Biochemist: The target is an Hpt domain-containing protein from Devosia.

Target sequence: MTEPVPFEITMAALREHFTTRARSEGEELKLLAGTVVVDETALKRIRRIAHSLAGAAAIFGMPAVSTEAADLEEAIVDGAPENDIASQSTLLADRLTNLGSCQPA

Starting antibody Fv, numbered sequentially along each chain: VH: EVQLVESGGGLVQPGGSLRLSCAASGFTSSDNEFHWVRQAPGKGLEWVAAIFANVGATYYADSVKGRFTISADTSKNTAYLQMNSLRAEDTAVYYCSRYLGVINALVWGQGTLVTVSS VL: DIQMTQSPSSLSASVGDRVTITCRASQDIFYDLAWYQQKPGKAPKLLIYSADLLESGVPSRFSGSRSGTDFTLTISSLQPEDFATYYCQQNLLLPLTFGQGTKVEIK

Computed backbone of the complex, before any changes:
């Protein structure tokens, strides 16, 4: 009789699935941040990415991603300056594209 | 130009074993997330298992836990499904799939038929 | 587990008709939904990803939409080659789960 899979191993697989999507959204977000000043479509897409990540990242125990995504969504809804939105988008994009990486000191 | 090619299906008696292979090619993503999904004759799609080959994490449907083992060899871009203690209800076409973050969806192979008959 | 409730299970329609297929998720899945088309003897083929984005090479008569946990696939003008079974699938949580499918038959 095999031992049941521990909760931590199960959660690791769920986080990896989220990470596969999140890295790709990070790359897209980096590109969108470069066009937000001149493109309302970029703002709509950024907001959609932020909304989805804020909810999903919380499920998987990634509070930095969830908080940054929620702040970005709120900034867009509140009509923050486009430069602030671009800066927050770049910060979030950098975090997303480095998910699962071991950062050297 | 991406391609997934399954092999190893066939006829097997209940209680028997079978090993499926899935050779992947043309993928540029460094994420090595493989899935197996099966479809019984005339029925819908049922997810079976996943492996996150870069870290070795795995996850299984309740219907196959303890009987099936998913594995991968990233140097060969190949995933495997070891199926033990097979039952008649395991009869299905088994699809290998990759989840791609860029499309937030599965890309599918053509499938391999597993028939478990007594 | 996230349940995907797809309706209808089958439908018949004429060439040129507007066809609508729906899926409801048992919990919020945000935009993490795909639509696949499957023809007899073939693997599923991606039509729509992220709820409403059209896959490359898929005809523009196919579209997707989201309202909360309700998702819709629409074929604006049904063609003879659209005879197939359609599946929705959520990509938020493992196990990945599918709707039971909708068989579209041409009258």
């Amino acid at each position: 009789m095999t031992e049941p899979v521990p909760f931590e191993i199960t959660m690791a697989a769920l986080r990896e699935h989220f990470t596969t999507r999140a890295r790709s959204e990070g790359e897209e977000l980096k590109l969108l941040a470069g066009t937000v000043v001149v493109d309302e479509t970029a703002l709509k897409r950024i907001r959609r990415i932020a909304h989805s990540l804020a909810g999903a990242a919380a499920i998987f125990g990634m509070p930095a991603v969830s908080t940054e995504a929620a702040d970005l969504e709120e900034a867009i809804v509140d009509g923050a300056p486009e430069n602030d939105i671009a800066s927050q988008s770049t910060l979030l994009a950098d975090r997303l594209t480095n998910l699962g990486s071991c950062q050297p000191a | 130009e991406v391609q997934l090619v399954e092999s190893g299906g066939g006829l097997v008696q209940p209680g028997g074993s079978l090993r499926l292979s899935c050779a992947a090619s043309g993928f540029t993503s460094s994420d090595n997330e493989f899935h197996w999904v099966r479809q019984a004759p005339g029925k819908g799609l049922e997810w079976v298992a996943a492996i996150f080959a870069n870290v070795g994490a795995t996850y299984y449907a309740d219907s196959v836990k303890g009987r099936f083992t998913i594995s991968a060899d990233t140097s060969k871009n190949t995933a495997y499904l070891q199926m033990n203690s097979l039952r008649a209800e395991d009869t299905a076409v088994y699809y290998c799939s990759r989840y791609l973050g860029v499309i937030n969806a599965l890309v599918w192979g053509q499938g391999t038929l597993v028939t478990v008959s007594s | 587990d996230i349940q995907m409730t797809q309706s209808p299970s089958s439908l018949s329609a004429s060439v040129g008709d507007r066809v609508t297929i729906t899926c409801r998720a048992s919990q919020d899945i945000f935009y993490d939904l795909a639509w696949y088309q499957q023809k007899p003897g073939k693997a599923p083929k991606l039509l729509i990803y992220s709820a409403d984005l059209l896959e490359s090479g898929v005809p523009s008569r196919f579209s997707g939409s989201r309202s909360g946990t309700d998702f819709t696939l629409t074929i604006s003008s049904l063609q003879p080659e659209d005879f197939a079974t359609y599946y929705c699938q959520q990509n938020l949580l493992l196990p990945l789960t599918f709707g039971q499918g909708t068989k579209v038959e041409i009258k």

Structural biologist: All structures and binding effects here are computed predictions, not experimental measurements.

Biochemist: What happens with heavy A57V plus light Y31F and D32Y?

Structural biologist: Predicted binding is improved, and this mutant becomes the working design. Heavy Val57 reaches target Ala12, Ala13 and Glu16, where alanine had no consistent contact. Light Phe31 stays against target Arg48, adding His51 and a backbone hydrogen bond to Ser52. Light Tyr32 trades a salt bridge with target Arg21 for packing against Arg21 and Ser52. The broader packing probably helps, though these contacts cannot apportion the credit.

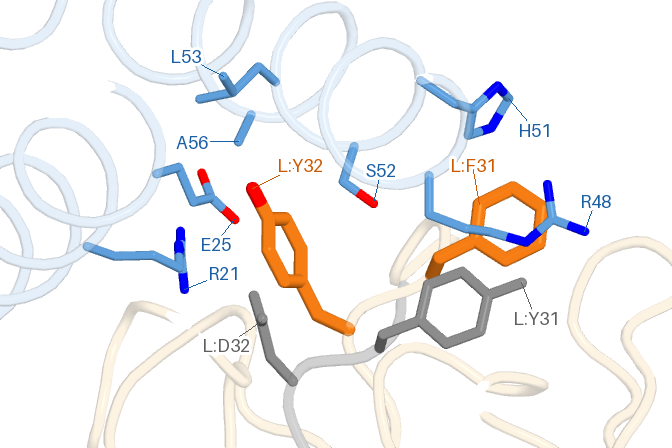
Light D32Y and Y31F near target Arg21, Arg48 and Ser52, with old side chains gray, new ones orange and target residues blue. In every panel, a dashed line is a polar contact in that particular model; the text goes by what most predictions agree on, which may be fewer bonds.

Biochemist: And light Y32H?

Structural biologist: The predicted effect is strongly negative. Light Tyr32 rested against target Arg21 and Ser52, whereas this mutant has no reliable binding pose. The smaller, more polar ring may fill that space poorly.

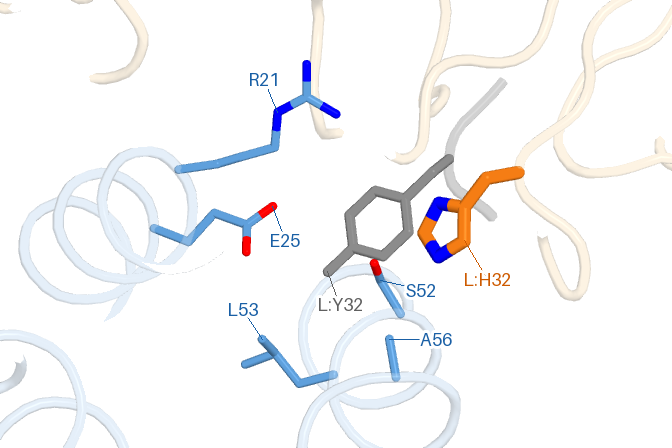
Light Y32H beside target Arg21, Glu25 and Ser52.

Biochemist: What about heavy Y59R and Y99H with light L53K?

Structural biologist: Predicted binding is greatly reduced, and the antibody cannot be placed confidently. Heavy Tyr59 covered target Thr10 and Ala13, heavy Tyr99 met target His17 and Arg21, and light Leu53 lay along target Lys44, Arg45 and Arg48. Lost aromatic packing could contribute, as could a lysine facing that basic patch.

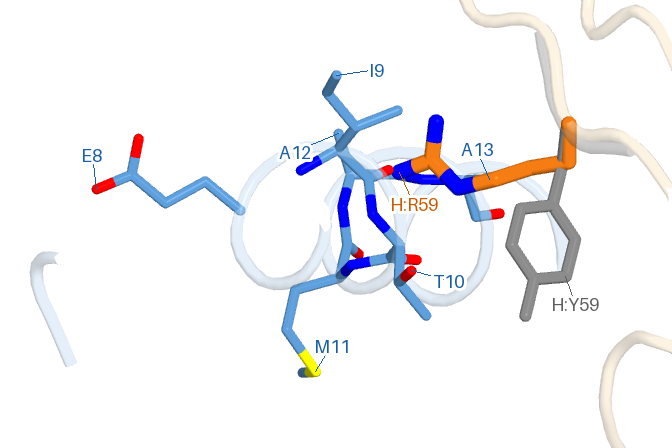
Heavy Y59R, overlaid on the earlier pose, near target Thr10 and Ala13.

Biochemist: How does heavy F52R with light Y49Q fare?

Structural biologist: The pair is predicted to be highly deleterious. It removes the heavy Phe52 ring from target Ala13, Glu16 and His17, and the framework ring of light Tyr49 from target Arg45. Flexible polar replacements may pack less well, but the pose is too uncertain to show their contacts.

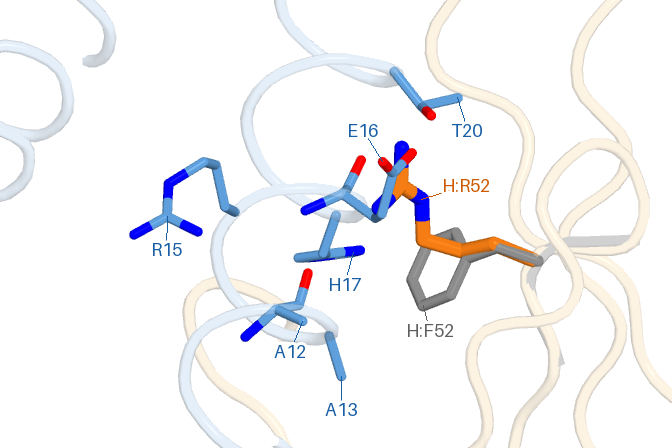
Heavy F52R, overlaid on the earlier pose, near target Ala13, Glu16 and His17.

Biochemist: And heavy Y59F with heavy G101R?

Structural biologist: Predicted binding is sharply reduced. Heavy Phe59 keeps tyrosine's contacts. Where glycine only grazed the surface, heavy Arg101 meets target Thr20 and Ser24 and forms a salt bridge with Glu27. However, heavy Tyr99 loses target Arg21 and heavy Val102 loses target Ser24, suggesting that the added bulk disturbs CDR-H3.

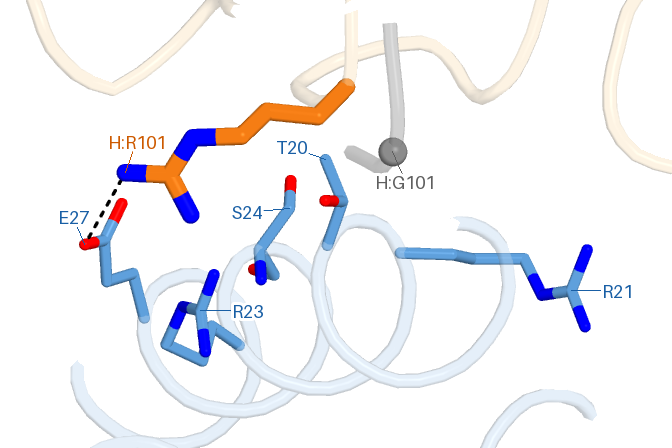
Heavy G101R with target Thr20, Ser24 and Glu27.

Biochemist: What do heavy F52W and light L53R do?

Structural biologist: Predicted binding is essentially unchanged, so neither is kept. Heavy Trp52 preserves the aromatic packing and adds a hydrogen bond to the backbone of target Glu16. Light Arg53 exchanges leucine's packing for a salt bridge with target Glu28, but sits near the like charge of target Arg45. Gains and costs may cancel.

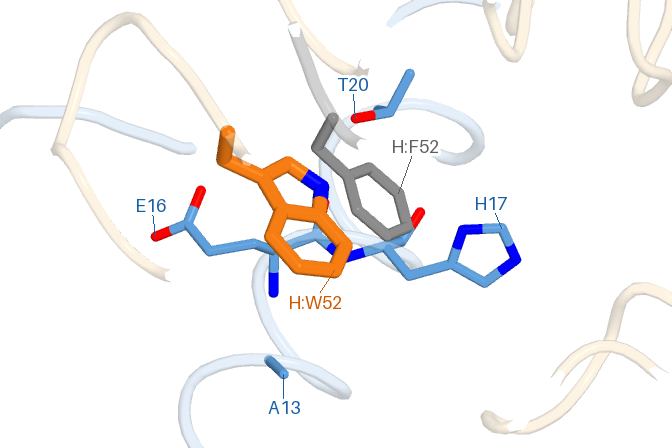
Heavy F52W with target Ala13, Glu16 and His17.

Biochemist: How about light L92V and L94S in CDR-L3?

Structural biologist: Their predicted effect is very negative, and the pose changes. Light Val92 contacts target Leu14, His17 and Phe60, replacing a backbone hydrogen bond to Arg21. Light Leu94 covered target Ala13, Leu14 and His17, while serine retains only His17, with hydrogen bonds. Those may be poor compensation for leucine's nonpolar contact.

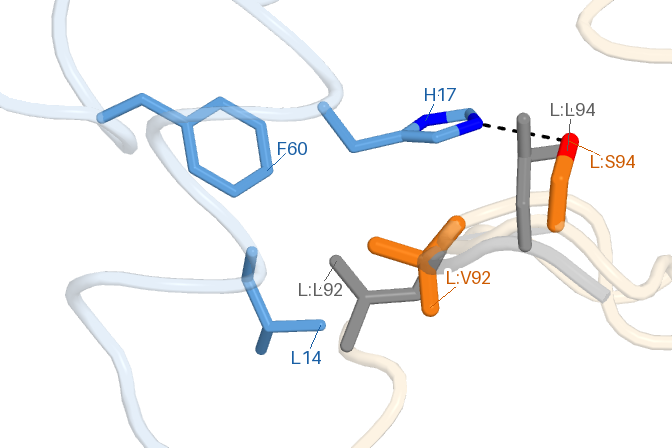
Light L92V and L94S near target Leu14, His17 and Phe60, with the old binder overlaid on the new pose.

Biochemist: And light F31I?

Structural biologist: It is predicted to be deleterious. Light Phe31 lay against target Arg48 and His51, with a backbone hydrogen bond to Ser52; isoleucine merely packs against Ser52. A flat ring probably suits the planar arginine and histidine groups better than a branched chain.

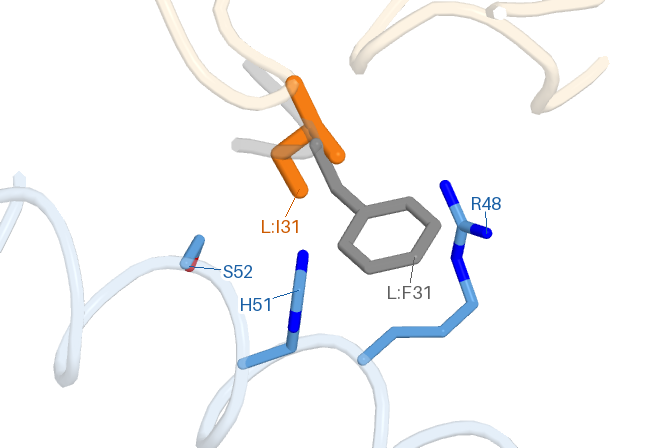
Light F31I with target Arg48, His51 and Ser52.

Biochemist: What comes of heavy T58A and Y99S with light L94F?

Structural biologist: Predicted binding is greatly reduced, with no dependable pose. Heavy Thr58 only brushed the target, but heavy Tyr99 and light Leu94 both packed against target His17. Removing one ring may leave a gap and adding another may crowd the site, though the effects cannot be separated.

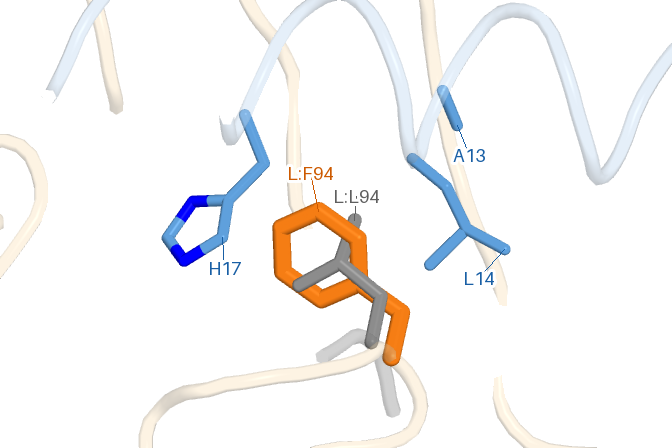
Light L94F, overlaid on the earlier pose, near target Ala13, Leu14 and His17.

Biochemist: And heavy V102K?

Structural biologist: This mutation is predicted to be beneficial and joins the working design. Heavy Lys102 keeps the backbone hydrogen bond to target Arg45 and loses valine's packing against target Ser24. No new contact explains the gain.

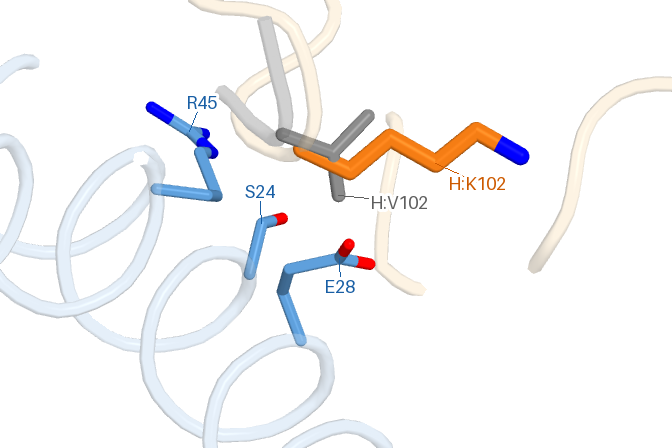
Heavy V102K with target Ser24, Glu28 and Arg45.

Biochemist: What about light F31Y and Y32D, which restore the starting residues?

Structural biologist: Predicted binding is reduced. Light Tyr31 still meets target Arg48 and His51 but lacks the backbone hydrogen bond to Ser52. Light Asp32 regains the salt bridge with target Arg21, giving up tyrosine's packing and its hydrogen bonds to target Arg21 and Glu25. Together, those contacts appear to outweigh the charge pair.

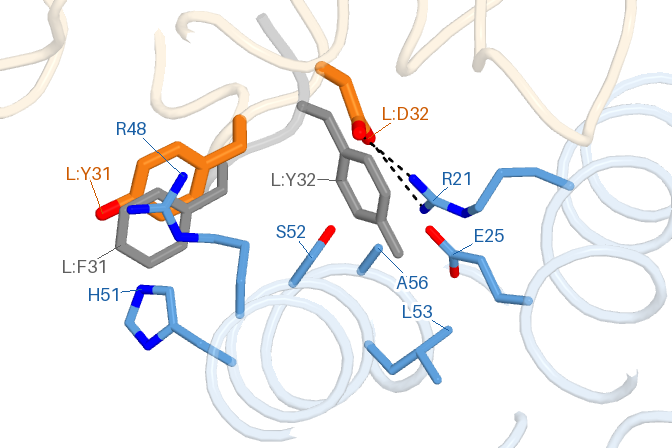
Light Y32D and F31Y with target Arg21, Glu25, Arg48 and Ser52.

Biochemist: How do light F30L and D52E fare?

Structural biologist: The predicted effect is negative. Light Leu30 keeps target Ser52 and Gly55 and gains Ala56, but loses His51 and Ile59. Light Glu52 pairs with target Arg48 alone, whereas aspartate also reached Lys44. Either loss could matter.

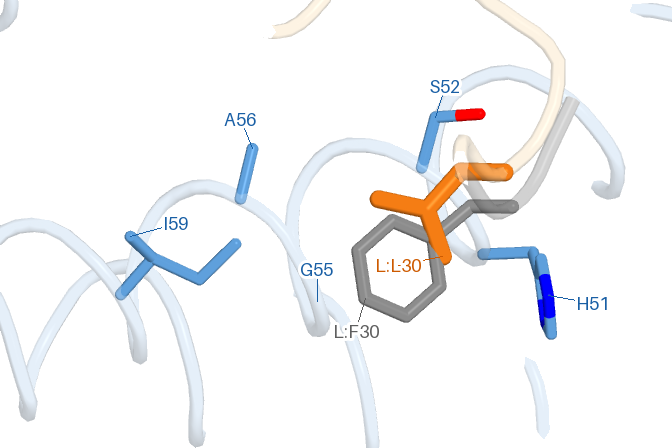
Light F30L with target His51, Gly55 and Ile59.

Biochemist: And heavy L100D with heavy I103T?

Structural biologist: Predicted binding is improved, and both enter the working design. Neither new CDR-H3 residue holds a steady target contact; previously, heavy Ile103 just grazed target Arg45. Elsewhere, heavy Tyr99 gains a hydrogen bond to target His17, and heavy Glu33 switches from target His17 to Thr20. The polar replacements may act indirectly through loop shape.

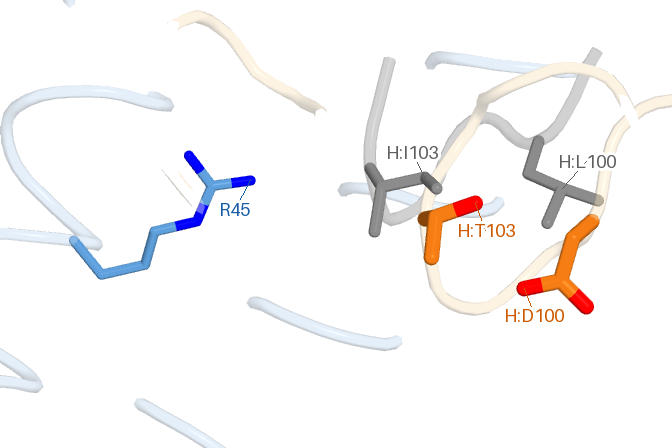
Heavy I103T and L100D with target Arg45.

Biochemist: What happens with light F31R and D52G?

Structural biologist: They are predicted to be strongly deleterious, leaving the pose unresolved. Both original residues engaged target Arg48, light Phe31 by packing and light Asp52 through a salt bridge. Removing the acid while adding a positive charge probably suits this basic patch poorly.

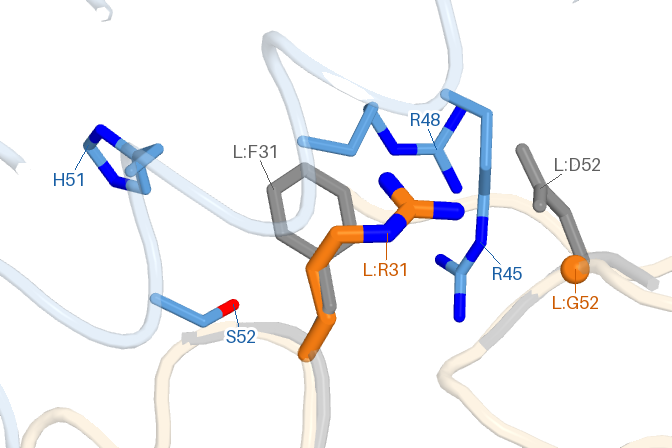
Light F31R and D52G, overlaid on the earlier pose, near target Arg45, Arg48 and His51.

Biochemist: And light F30L on its own?

Structural biologist: Predicted binding is greatly reduced. Leucine touches the same target residues as phenylalanine now does, Ser52, Gly55 and Ala56, so its own contacts do not explain the drop. Light Phe31 does lose its backbone hydrogen bond to target Ser52, hinting that the neighboring ring helps seat CDR-L1.

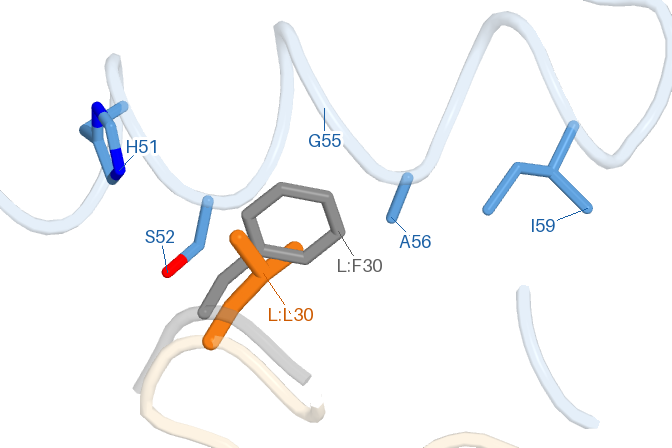
Light F30L with target Ser52, Gly55 and Ala56.

Biochemist: What about heavy G101Y?

Structural biologist: The predicted effect is strongly negative. Glycine scarcely reached target Ser24, while tyrosine packs against target Thr20, Arg21 and Ser24. Yet heavy Tyr99 loses its hydrogen bond to target His17 and its packing against Arg21. As with arginine here, bulk seems to gain contacts at a neighbor's expense.

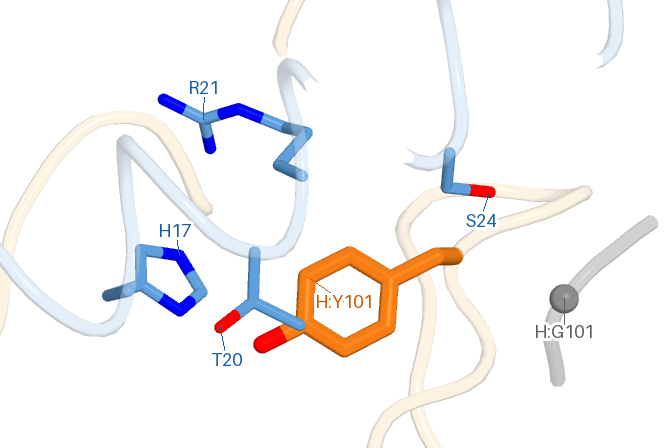
Heavy G101Y near target His17, Thr20, Arg21 and Ser24, with the old binder overlaid on the new pose.

Biochemist: Which design comes out best overall?

Structural biologist: The one carrying heavy A57V, L100D, V102K and I103T with light Y31F and D32Y. Its predicted binding is greatly improved over the start, and its interface is modelled confidently.

Final sequence: VH: EVQLVESGGGLVQPGGSLRLSCAASGFTSSDNEFHWVRQAPGKGLEWVAAIFANVGVTYYADSVKGRFTISADTSKNTAYLQMNSLRAEDTAVYYCSRYDGKTNALVWGQGTLVTVSS VL: DIQMTQSPSSLSASVGDRVTITCRASQDIFFYLAWYQQKPGKAPKLLIYSADLLESGVPSRFSGSRSGTDFTLTISSLQPEDFATYYCQQNLLLPLTFGQGTKVEIK

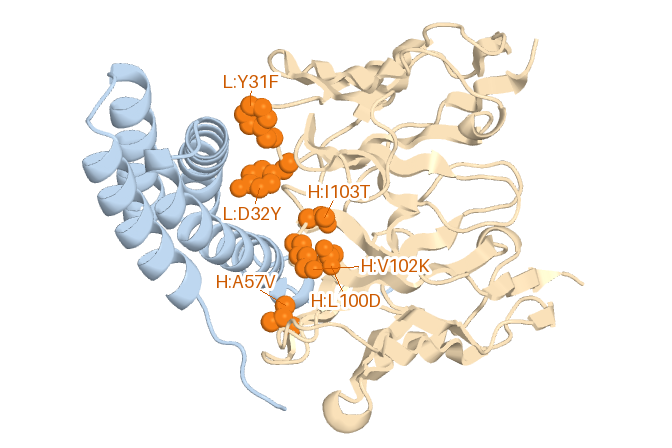
The whole final complex, with the target pale blue, the binder pale orange and side chains that differ from the start as orange spheres.

Biochemist: So what does this target want from a binder?

Structural biologist: The predictions favor an aromatic CDR-L1: light Phe30 over the small target residues Ser52, Gly55 and Ala56, light Phe31 against target Arg48 and His51, and light Tyr32 hydrogen bonding to target Glu25. Alongside, acidic light Asp52 complements target Arg48.

Around target Ala13 to His17, they favor nonpolar and aromatic packing from heavy Val57, Tyr59 and Tyr99, light Leu94, and a ring at heavy position 52, although that evidence comes from combined mutations. In CDR-H3, they prefer glycine at heavy position 101, lysine at 102, and the polar pair of heavy Asp100 and Thr103.

They argue against bulk at heavy position 101, smaller replacements for the CDR-L1 rings and, more tentatively, positive light-chain residues facing target Arg45 and Arg48. An added contact or salt bridge does not ensure better predicted binding when existing packing is lost.